The target is a DUF1320 domain-containing protein from Hoeflea, and the binder is a minibinder of 63 residues.

Target sequence: MTNPIVTIDDLQTRIGGRELLQLAGVGNLNDDDGRVLHEPRLNEEISFASQLISGYLATRYPAIATLEAASQPDLIKGYAADIVRYRLRARSGDRNTVTEEVRKRYEDAIGWLKDVARGRANADLEELQANAKGSSQTGDVRTYQPAARAPGILEGWR

Starting binder sequence: SDLEEHLRQLFNQVKGFLNYVESFIEENGEEPPEDDIEEFIEAIEEAVEEIREYLEEEIRRHQ

The predicted pose of the binder on its target:
């Protein structure tokens, strides 16, 4: 079983429940409780983002493929949510268009993943070093940017 | 070894693609849309290109 990087709850938090219902809700006009999230569609998008990210990162950071979503680094979960948000908007009807911010976040996420795969960046944020004990030899990370505070699982790992 | 790391990168890209395709077909009874396939193919092509570049450099070093 593949471990998703984000859950539907994560998407609600990071994208917003109202937006998520508009983009991936079903039962639109039947009654008040007919507007619920279409979980199969959301799970498809989660699977896309999780498998794409894992494919780029798992070589140097194998824990990415096996960590529970709650234990994934916030930076990675943010990129996954950005990918899902972009794709939901891009595949919606004409009412929901991709805005410049959503496109830029998606492009930044994809670009970062490609940079990691090419050795031009890495995901060995200082907080992840214990999980990536194969030691990455990328000396340029310090100028990149602060990850959010490391996930708790890495903080407790010695 | 650097070659092993490059090969693992390629395998992981293919594994991600296969996992997605299998999950999508299981849930939908049909193949993923072309845009999804193209995204994974692009990632695979980049991994292959990295292997090619590595091997070309290794050949030059051993001339």
């Amino acid at each position: 079983m593949t471990n998703p990087i984000v859950t539907i709850d994560d998407l609600q938090t990071r994208i917003g429940g109202r937006e998520l219902l508009q983009l991936a809700g079903v039962g639109n006009l039947n009654d008040d409780d007919g507007r619920v999230l279409h979980e199969p569609r959301l799970n498809e998008e989660i699977s896309f983002a999780s498998q794409l990210i894992s494919g780029y990162l798992a070589t140097r950071y194998p824990a990415i493929a096996t960590l529970e979503a709650a234990s994934q680094p916030d930076l990675i979960k943010g990129y996954a949510a950005d990918i899902v948000r972009y794709r939901l908007r891009a595949r919606s009807g004409d009412r929901n268009t991709v805005t410049e911010e959503v496109r830029k976040r998606y492009e930044d996420a994809i670009g970062w993943l490609k940079d990691v795969a090419r050795g031009r960046a890495n995901a060995d944020l200082e907080e992840l070093q214990a999980n990536a004990k194969g030691s990455s030899q990328t000396g340029d990370v310090r100028t990149y940017q602060p990850a959010a505070r490391a996930p708790g699982i890495l903080e407790g790992w010695r | 070894s650097d070659l092993e790391e490059h090969l693992r990168q390629l395998f992981n890209q293919v594994k991600g693609f296969l996992n997605y395709v299998e999950s999508f077909i299981e849930e939908n009874g049909e193949e993923p849309p072309e845009d999804d396939i193209e995204e994974f193919i692009e990632a695979i092509e980049e991994a292959v290109e990295e292997i090619r570049e590595y091997l070309e450099e290794e050949i030059r070093r051993h001339q």

Every structure and every verdict on binding below comes from computation; nothing here has been measured at the bench.

The first step is D36E. Asp36 sits near the start of the binder's helix 2, where it lies against the target's Phe48 and forms salt bridges with the target's Arg87 and Arg91. The mutation is strongly disfavored by the calculation, so the starting design remains the baseline. Glu36 has no dependable modelled position, and its contacts can't be read. Since the charge is unchanged, the extra length of Glu is the likelier problem.

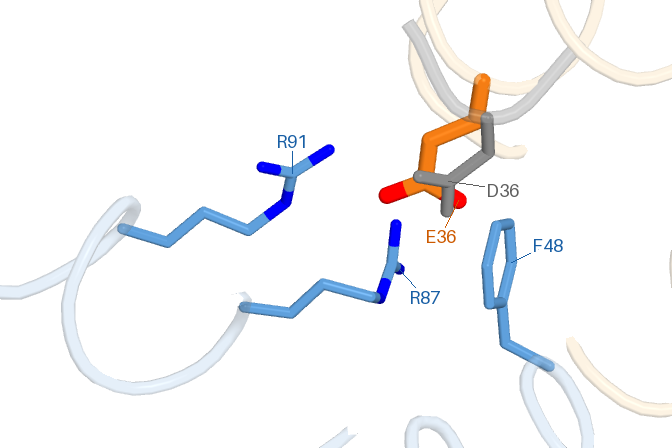
Close-up of D36E laid onto the earlier design's pose, with the old side chain in gray, the new one in orange and the target's Phe48, Arg87 and Arg91 in blue. Only one of the repeated predictions is pictured each time, with dashes for its possible hydrogen bonds; the text follows the consensus of the predictions, so the two can differ.

The next step is P33S + D36S. Pro33, in the loop between the binder's helices, has no lasting contact with the target; Asp36 has the contacts just described. The pair is a better predicted binder and becomes the baseline. Ser33 still touches nothing steadily, while Ser36 keeps its packing on the target's Phe48 and replaces the salt bridges with a hydrogen bond to Arg87. A small polar side chain seems to suit this spot, though the two mutations are never separated, so either could be responsible.

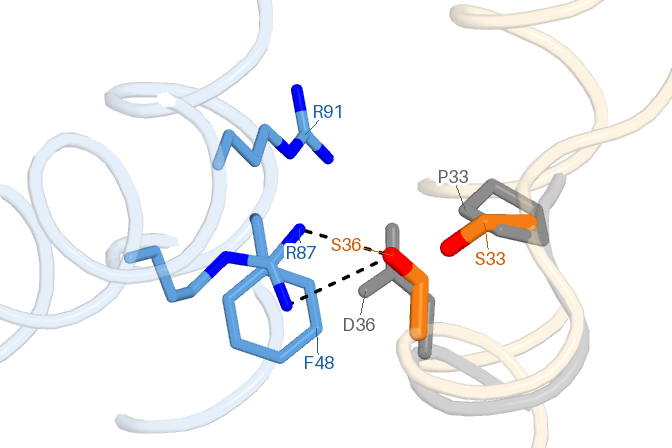
Close-up of P33S + D36S, with the target's Phe48, Arg87 and Arg91.

Now consider H6E. His6 lies early in the binder's helix 1 and makes no steady contact with the target. The mutation is predicted to be tolerated, with binding about level with the baseline, and it is not carried forward. Glu6 makes no steady contact either, although the modelled pose shifts. A side chain that does little at the interface can probably change with little consequence.

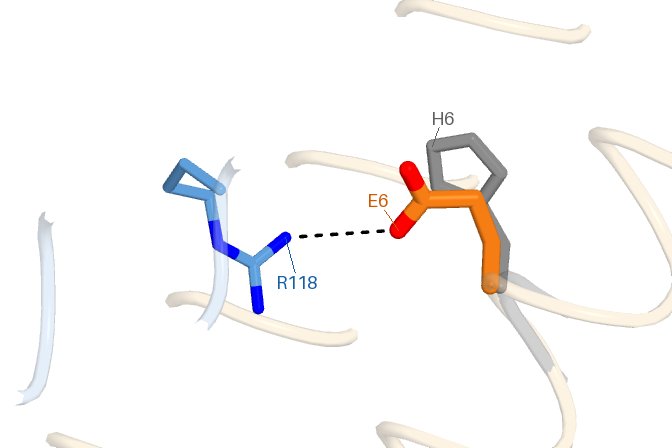
Close-up of H6E, with the old binder laid onto the new pose and the target's Arg118 drawn.

Step four is F40N. Phe40, in the binder's helix 2, packs against the target's Phe48, Gln51 and Leu52. Predicted binding is far weaker, and the baseline stands. The model gives Asn40 no trustworthy placement. Asn is smaller and polar, so it probably can't replace the nonpolar surface that the aromatic ring offers to Phe48 and Leu52.

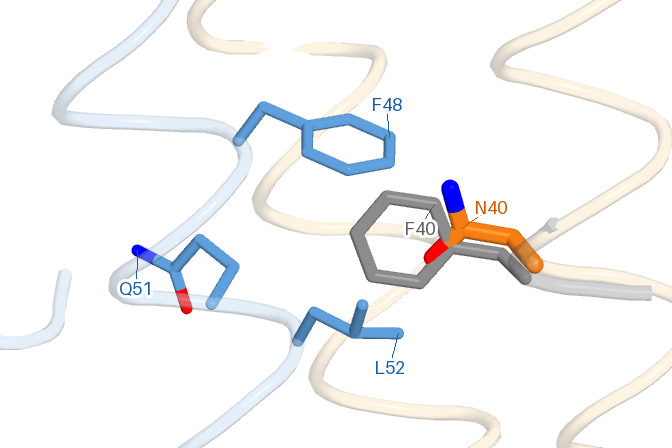
Close-up of F40N laid onto the earlier design's pose, with the target's Phe48, Gln51 and Leu52.

One position earlier in helix 2, the mutation is E39D. The binder's Glu39 packs on the target's Phe48 and Leu52 and hydrogen-bonds to Tyr106. The change is predicted to be severely damaging, and the baseline is kept. Asp39 still meets Phe48 and gains a salt bridge with Arg87, but the contacts with Leu52 and Tyr106 disappear, as does the packing of the binder's Gln13 on the target's Tyr56. Asp carries the same charge on a shorter side chain, so lost reach is a reasonable inference.

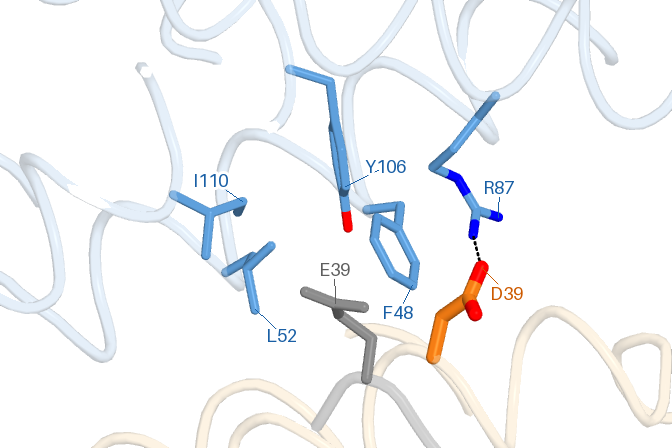
Close-up of E39D, with the target's Phe48, Leu52, Arg87, Tyr106 and Ile110.

The following step is Q9D + F40T. The side chain of Gln9, in the binder's helix 1, hydrogen-bonds to the target's backbone at Gly55 and Tyr56 and also to Thr59. Phe40 packs as before on Phe48, Gln51 and Leu52. The calculation ranks the double mutant far below the baseline, which does not change. Neither new residue is placed reliably. Thr40 offers much less nonpolar surface than Phe, and Asp9 brings a negative charge, but this step can't divide the blame.

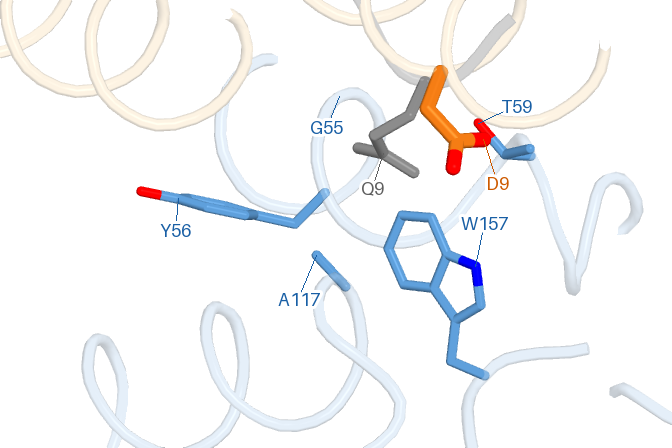
Close-up of Q9D from this pair, laid onto the earlier design's pose, with the target's Gly55, Tyr56, Thr59, Ala117 and Trp157.

F40Y is a gentler change, adding only a hydroxyl group to the ring that packs on Phe48, Gln51 and Leu52. It is nonetheless a much poorer predicted binder, and the baseline holds. Tyr40 keeps all three packing contacts and even gains hydrogen bonds to the target's backbone at Phe48 and Leu52. The listed contacts therefore don't explain the result. Perhaps the added polar group is costly in a mostly nonpolar setting, but that is only a guess.

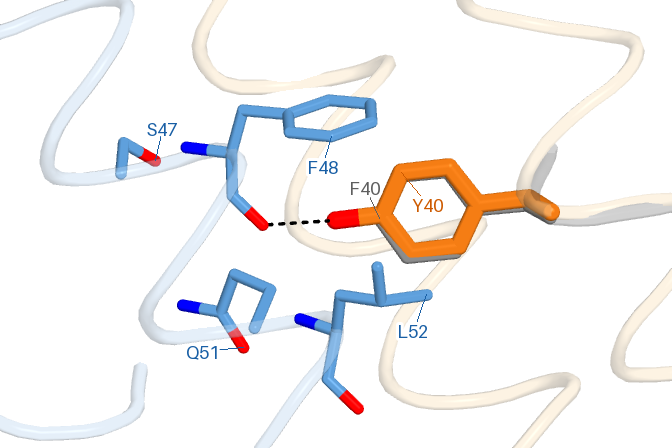
Close-up of F40Y, with the target's Ser47, Phe48, Gln51 and Leu52.

With F40W, the same ring gives way to a larger aromatic one. The calculation disfavors this heavily too, and the baseline is unchanged. No reliable position emerges for Trp40, so its contacts are unknown. Trp is aromatic and largely nonpolar, which makes its added bulk the plausible difficulty.

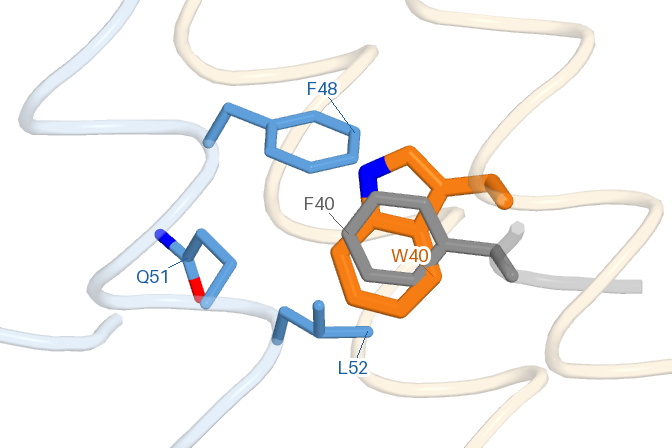
Close-up of F40W, with the target's Phe48, Gln51 and Leu52.

The next pair is Q9L + N28Y. Gln9 makes the hydrogen bonds to Gly55, Tyr56 and Thr59 already described, and Asn28, near the end of the binder's helix 1, hydrogen-bonds to the target's Glu44. Predicted binding drops sharply, leaving the baseline in place. Neither replacement has a dependable pose. A Leu side chain can't form hydrogen bonds, which may matter at position 9, but the effect of N28Y is not isolated.

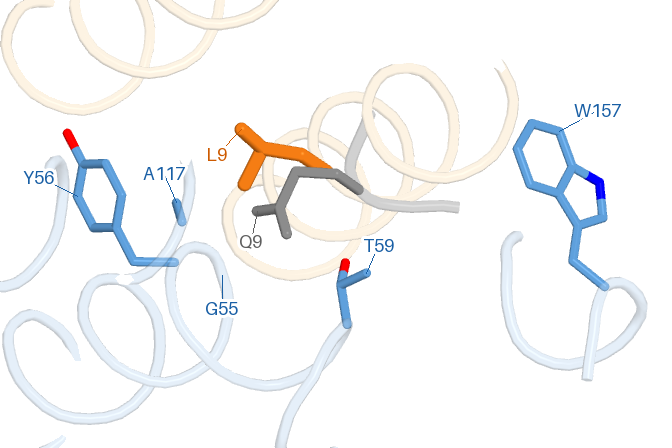
Close-up of Q9L from this pair, with the target's Gly55, Tyr56, Thr59, Ala117 and Trp157.

A43W + E50K moves along helix 2. The binder's Ala43 packs on the target's Tyr56, while Glu50 packs on Arg118 and forms a salt bridge with it. Together the mutations are predicted to be highly damaging, and the baseline remains. Neither Trp43 nor Lys50 is confidently positioned. The bulk of Trp or the positive charge of Lys near Arg118 could be at fault; the step doesn't say which.

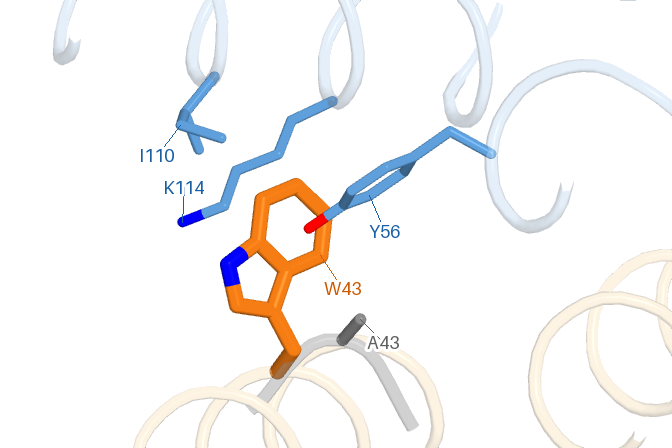
Close-up of A43W from this pair, laid onto the earlier design's pose, with the target's Tyr56, Ile110 and Lys114.

Q9D now appears alone, replacing the Gln that bonds to the target's backbone at Gly55 and Tyr56 and to Thr59. Even by itself it is a far poorer predicted binder, so the baseline stays. Asp9 packs on Thr59, hydrogen-bonds to it through both side chain and backbone, and forms a salt bridge with Arg60. The pose shifts, and the binder's Gln13 gains a hydrogen bond to the backbone of Gly55. What Asp9 lacks is Gln9's pair of bonds to the backbone of Gly55 and Tyr56, and the new salt bridge apparently doesn't make up for them.

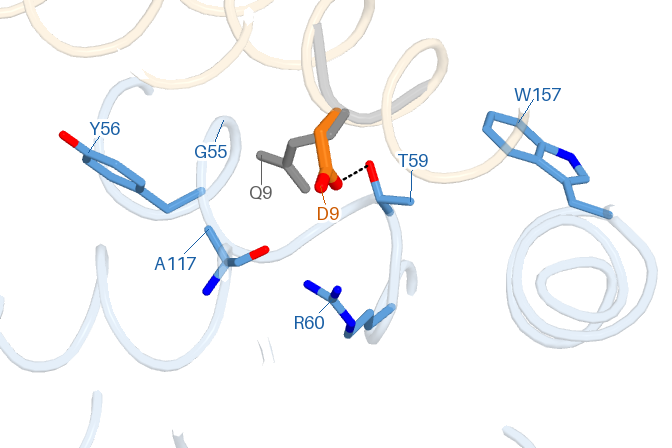
Close-up of Q9D, with the target's Gly55, Tyr56, Thr59, Arg60, Ala117 and Trp157.

N12Q + Q13Y changes two neighbors in helix 1. The binder's Asn12 hydrogen-bonds to the target's Thr59, and Gln13 packs on Gly55 and Tyr56. The calculation puts the pair well below the baseline, which is retained. Both new side chains lack a trustworthy placement. Each is larger than the one it replaces, so crowding is possible, but the two effects can't be told apart.

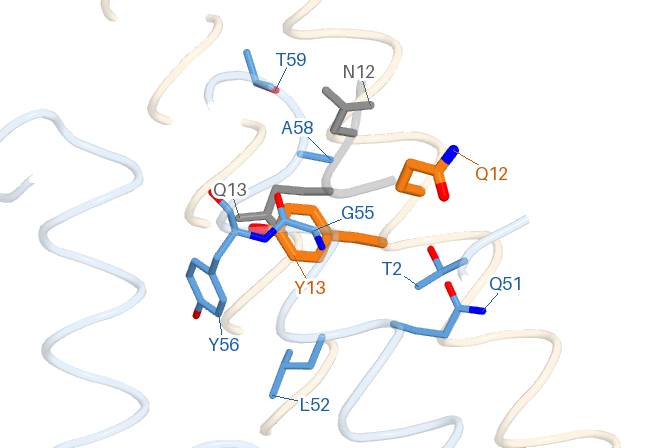
Close-up of N12Q + Q13Y, with the target's Thr2, Gln51, Leu52, Gly55, Tyr56, Ala58 and Thr59.

In D2L + F40Y, Asp2 lies in the loop before helix 1 with no steady target contact, and Phe40 packs on Phe48, Gln51 and Leu52. The combination is strongly disfavored, and the baseline is not replaced. Leu2 also finds no steady contact, while Tyr40 repeats the packing and backbone hydrogen bonds seen with F40Y alone. That single mutation fared just as badly, so it may account for the result, and D2L offers no visible rescue.

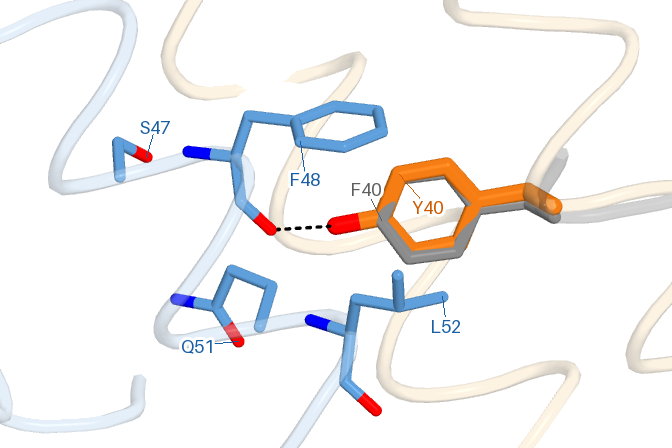
Close-up of F40Y from this pair, with the target's Ser47, Phe48, Gln51 and Leu52.

Q13L replaces the binder's Gln13, which packs on the target's Gly55 and Tyr56, with a nonpolar side chain. This mutation is predicted to be advantageous, and the design carrying it becomes the baseline. Leu13 packs on the same two residues. As the pose shifts, the binder's Gln9 gains packing on Tyr56 and Ala117, and Asn12 gains packing on Gly55. In exchange, Ser36 leaves Phe48, Glu42 loses its salt bridge with Lys114, and Glu46 loses its packing there. Leu probably suits the aromatic face of Tyr56 better than a polar amide does.

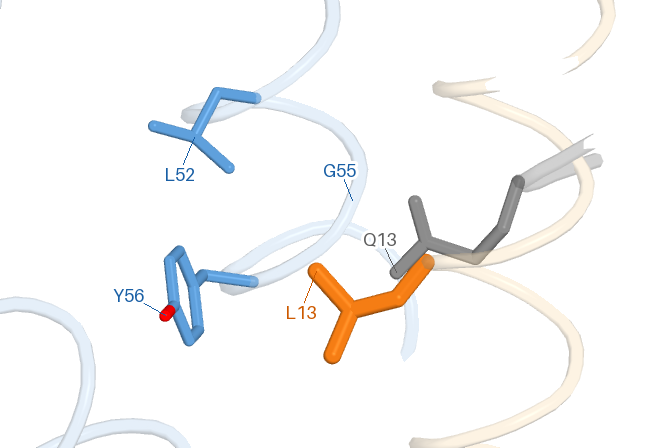
Close-up of Q13L, with the target's Leu52, Gly55 and Tyr56.

E39D returns on this new baseline, where the binder's Glu39 packs on the target's Phe48 and Arg87, forms salt bridges with Arg87 and Arg91, and hydrogen-bonds to Tyr106. Predicted binding is much weaker, and the baseline survives. Asp39 keeps Phe48 and the Arg87 salt bridge but loses Arg91 and Tyr106, and the pose shifts. As on the earlier baseline, the shorter acid apparently can't cover the same ground.

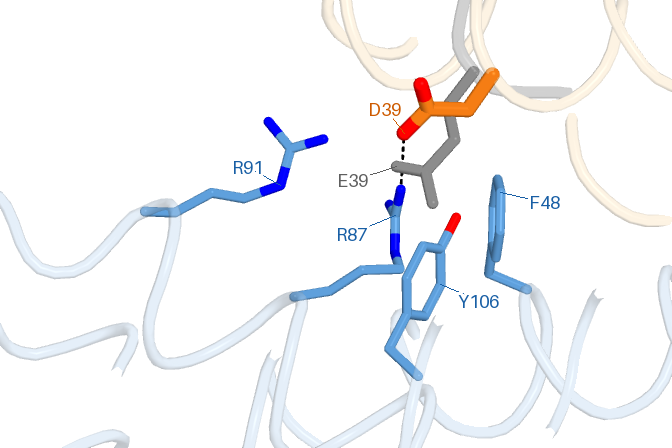
Close-up of E39D on the newer baseline, with the target's Phe48, Arg87, Arg91 and Tyr106.

S23W concerns Ser23, in the second half of helix 1, which makes only slight contact with the target's Ser47. The calculation favors the mutation, and it joins the baseline. Trp23 packs on the target's Met1, Asn43, Glu44 and Ser47, and Ser36 returns to Phe48. The shifted pose also gives up Asn28's hydrogen bond to Glu44 and Glu39's salt bridge with Arg91. The likely benefit is the broad surface of Trp, which covers a patch that Ser is too small to reach.

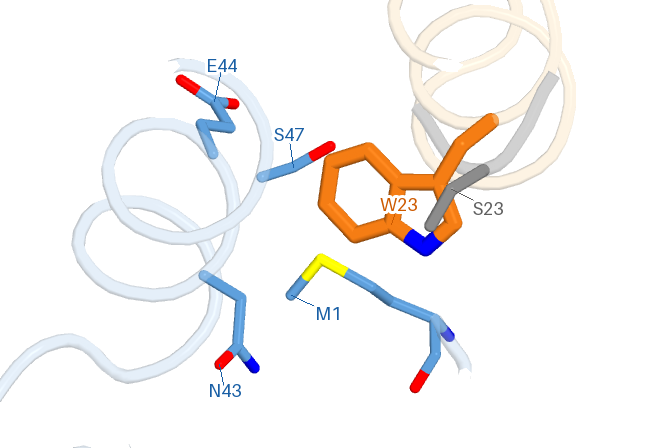
Close-up of S23W, with the target's Met1, Asn43, Glu44 and Ser47.

Q9R + F40N is tried on that design. The binder's Gln9 now packs on Tyr56 and Ala117 as well as hydrogen-bonding to Thr59 and to the backbone of Gly55 and Tyr56; Phe40 still packs on Phe48, Gln51 and Leu52. The pair is predicted to be severely damaging, and the baseline keeps its place. Neither Arg9 nor Asn40 is modelled dependably. F40N did as poorly alone on an earlier baseline, so the loss of the ring may be enough, and Q9R can't be judged separately.

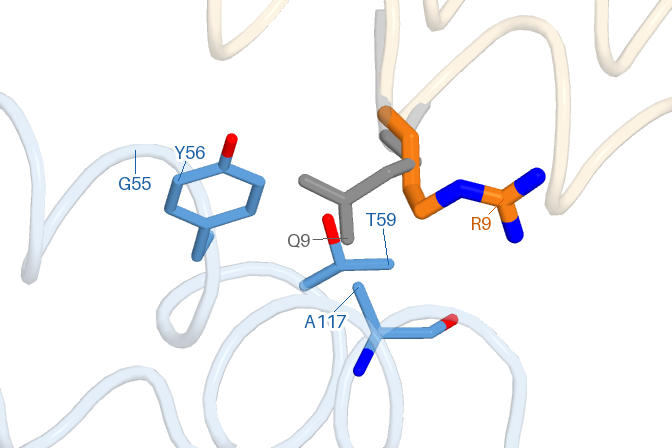
Close-up of Q9R from this pair, laid onto the earlier design's pose, with the target's Gly55, Tyr56, Thr59 and Ala117.

The best design overall is therefore the one reached with S23W, which also carries P33S, D36S and Q13L. It is a far better predicted binder than the starting design.

Final binder sequence: SDLEEHLRQLFNLVKGFLNYVEWFIEENGEEPSEDSIEEFIEAIEEAVEEIREYLEEEIRRHQ

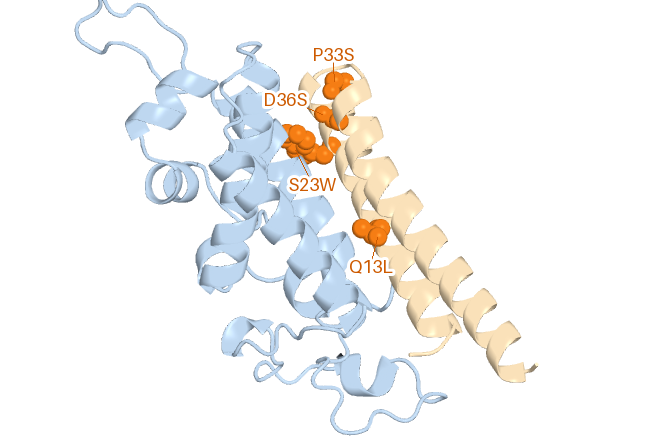
The whole final complex, with the target in pale blue, the binder in pale orange and the side chains that differ from the start as orange spheres.

What does this target want from a binder? The predictions favor a nonpolar core flanked by well-placed polar and acidic groups. At the binder's position 40, facing the target's Phe48, Gln51 and Leu52, Phe is best: Tyr, Trp and Asn are each heavily disfavored alone, and Thr fails in a pair. Position 13, against Gly55 and Tyr56, favors Leu over Gln; Tyr there was tried only alongside N12Q. Position 23 rewards a large aromatic residue that can cover Met1, Asn43, Glu44 and Ser47.

Polar positions need the right length as well as the right chemistry. Gln9 should stay, since Asp is damaging alone even with a new salt bridge, while Leu and Arg were tested only in pairs. Glu39 is preferred to Asp on both baselines where the two are compared. At position 36, Glu is worse than Asp, and Ser does well, though only together with P33S. Glu46 and Glu50 place negative charge beside the target's Lys114 and Arg118, a sensible match to keep, although the one test of reversing it, E50K, came with A43W. Above all, a new contact is no guarantee of stronger predicted binding: F40Y and Q9D both gain hydrogen bonds or salt bridges and still fall far behind.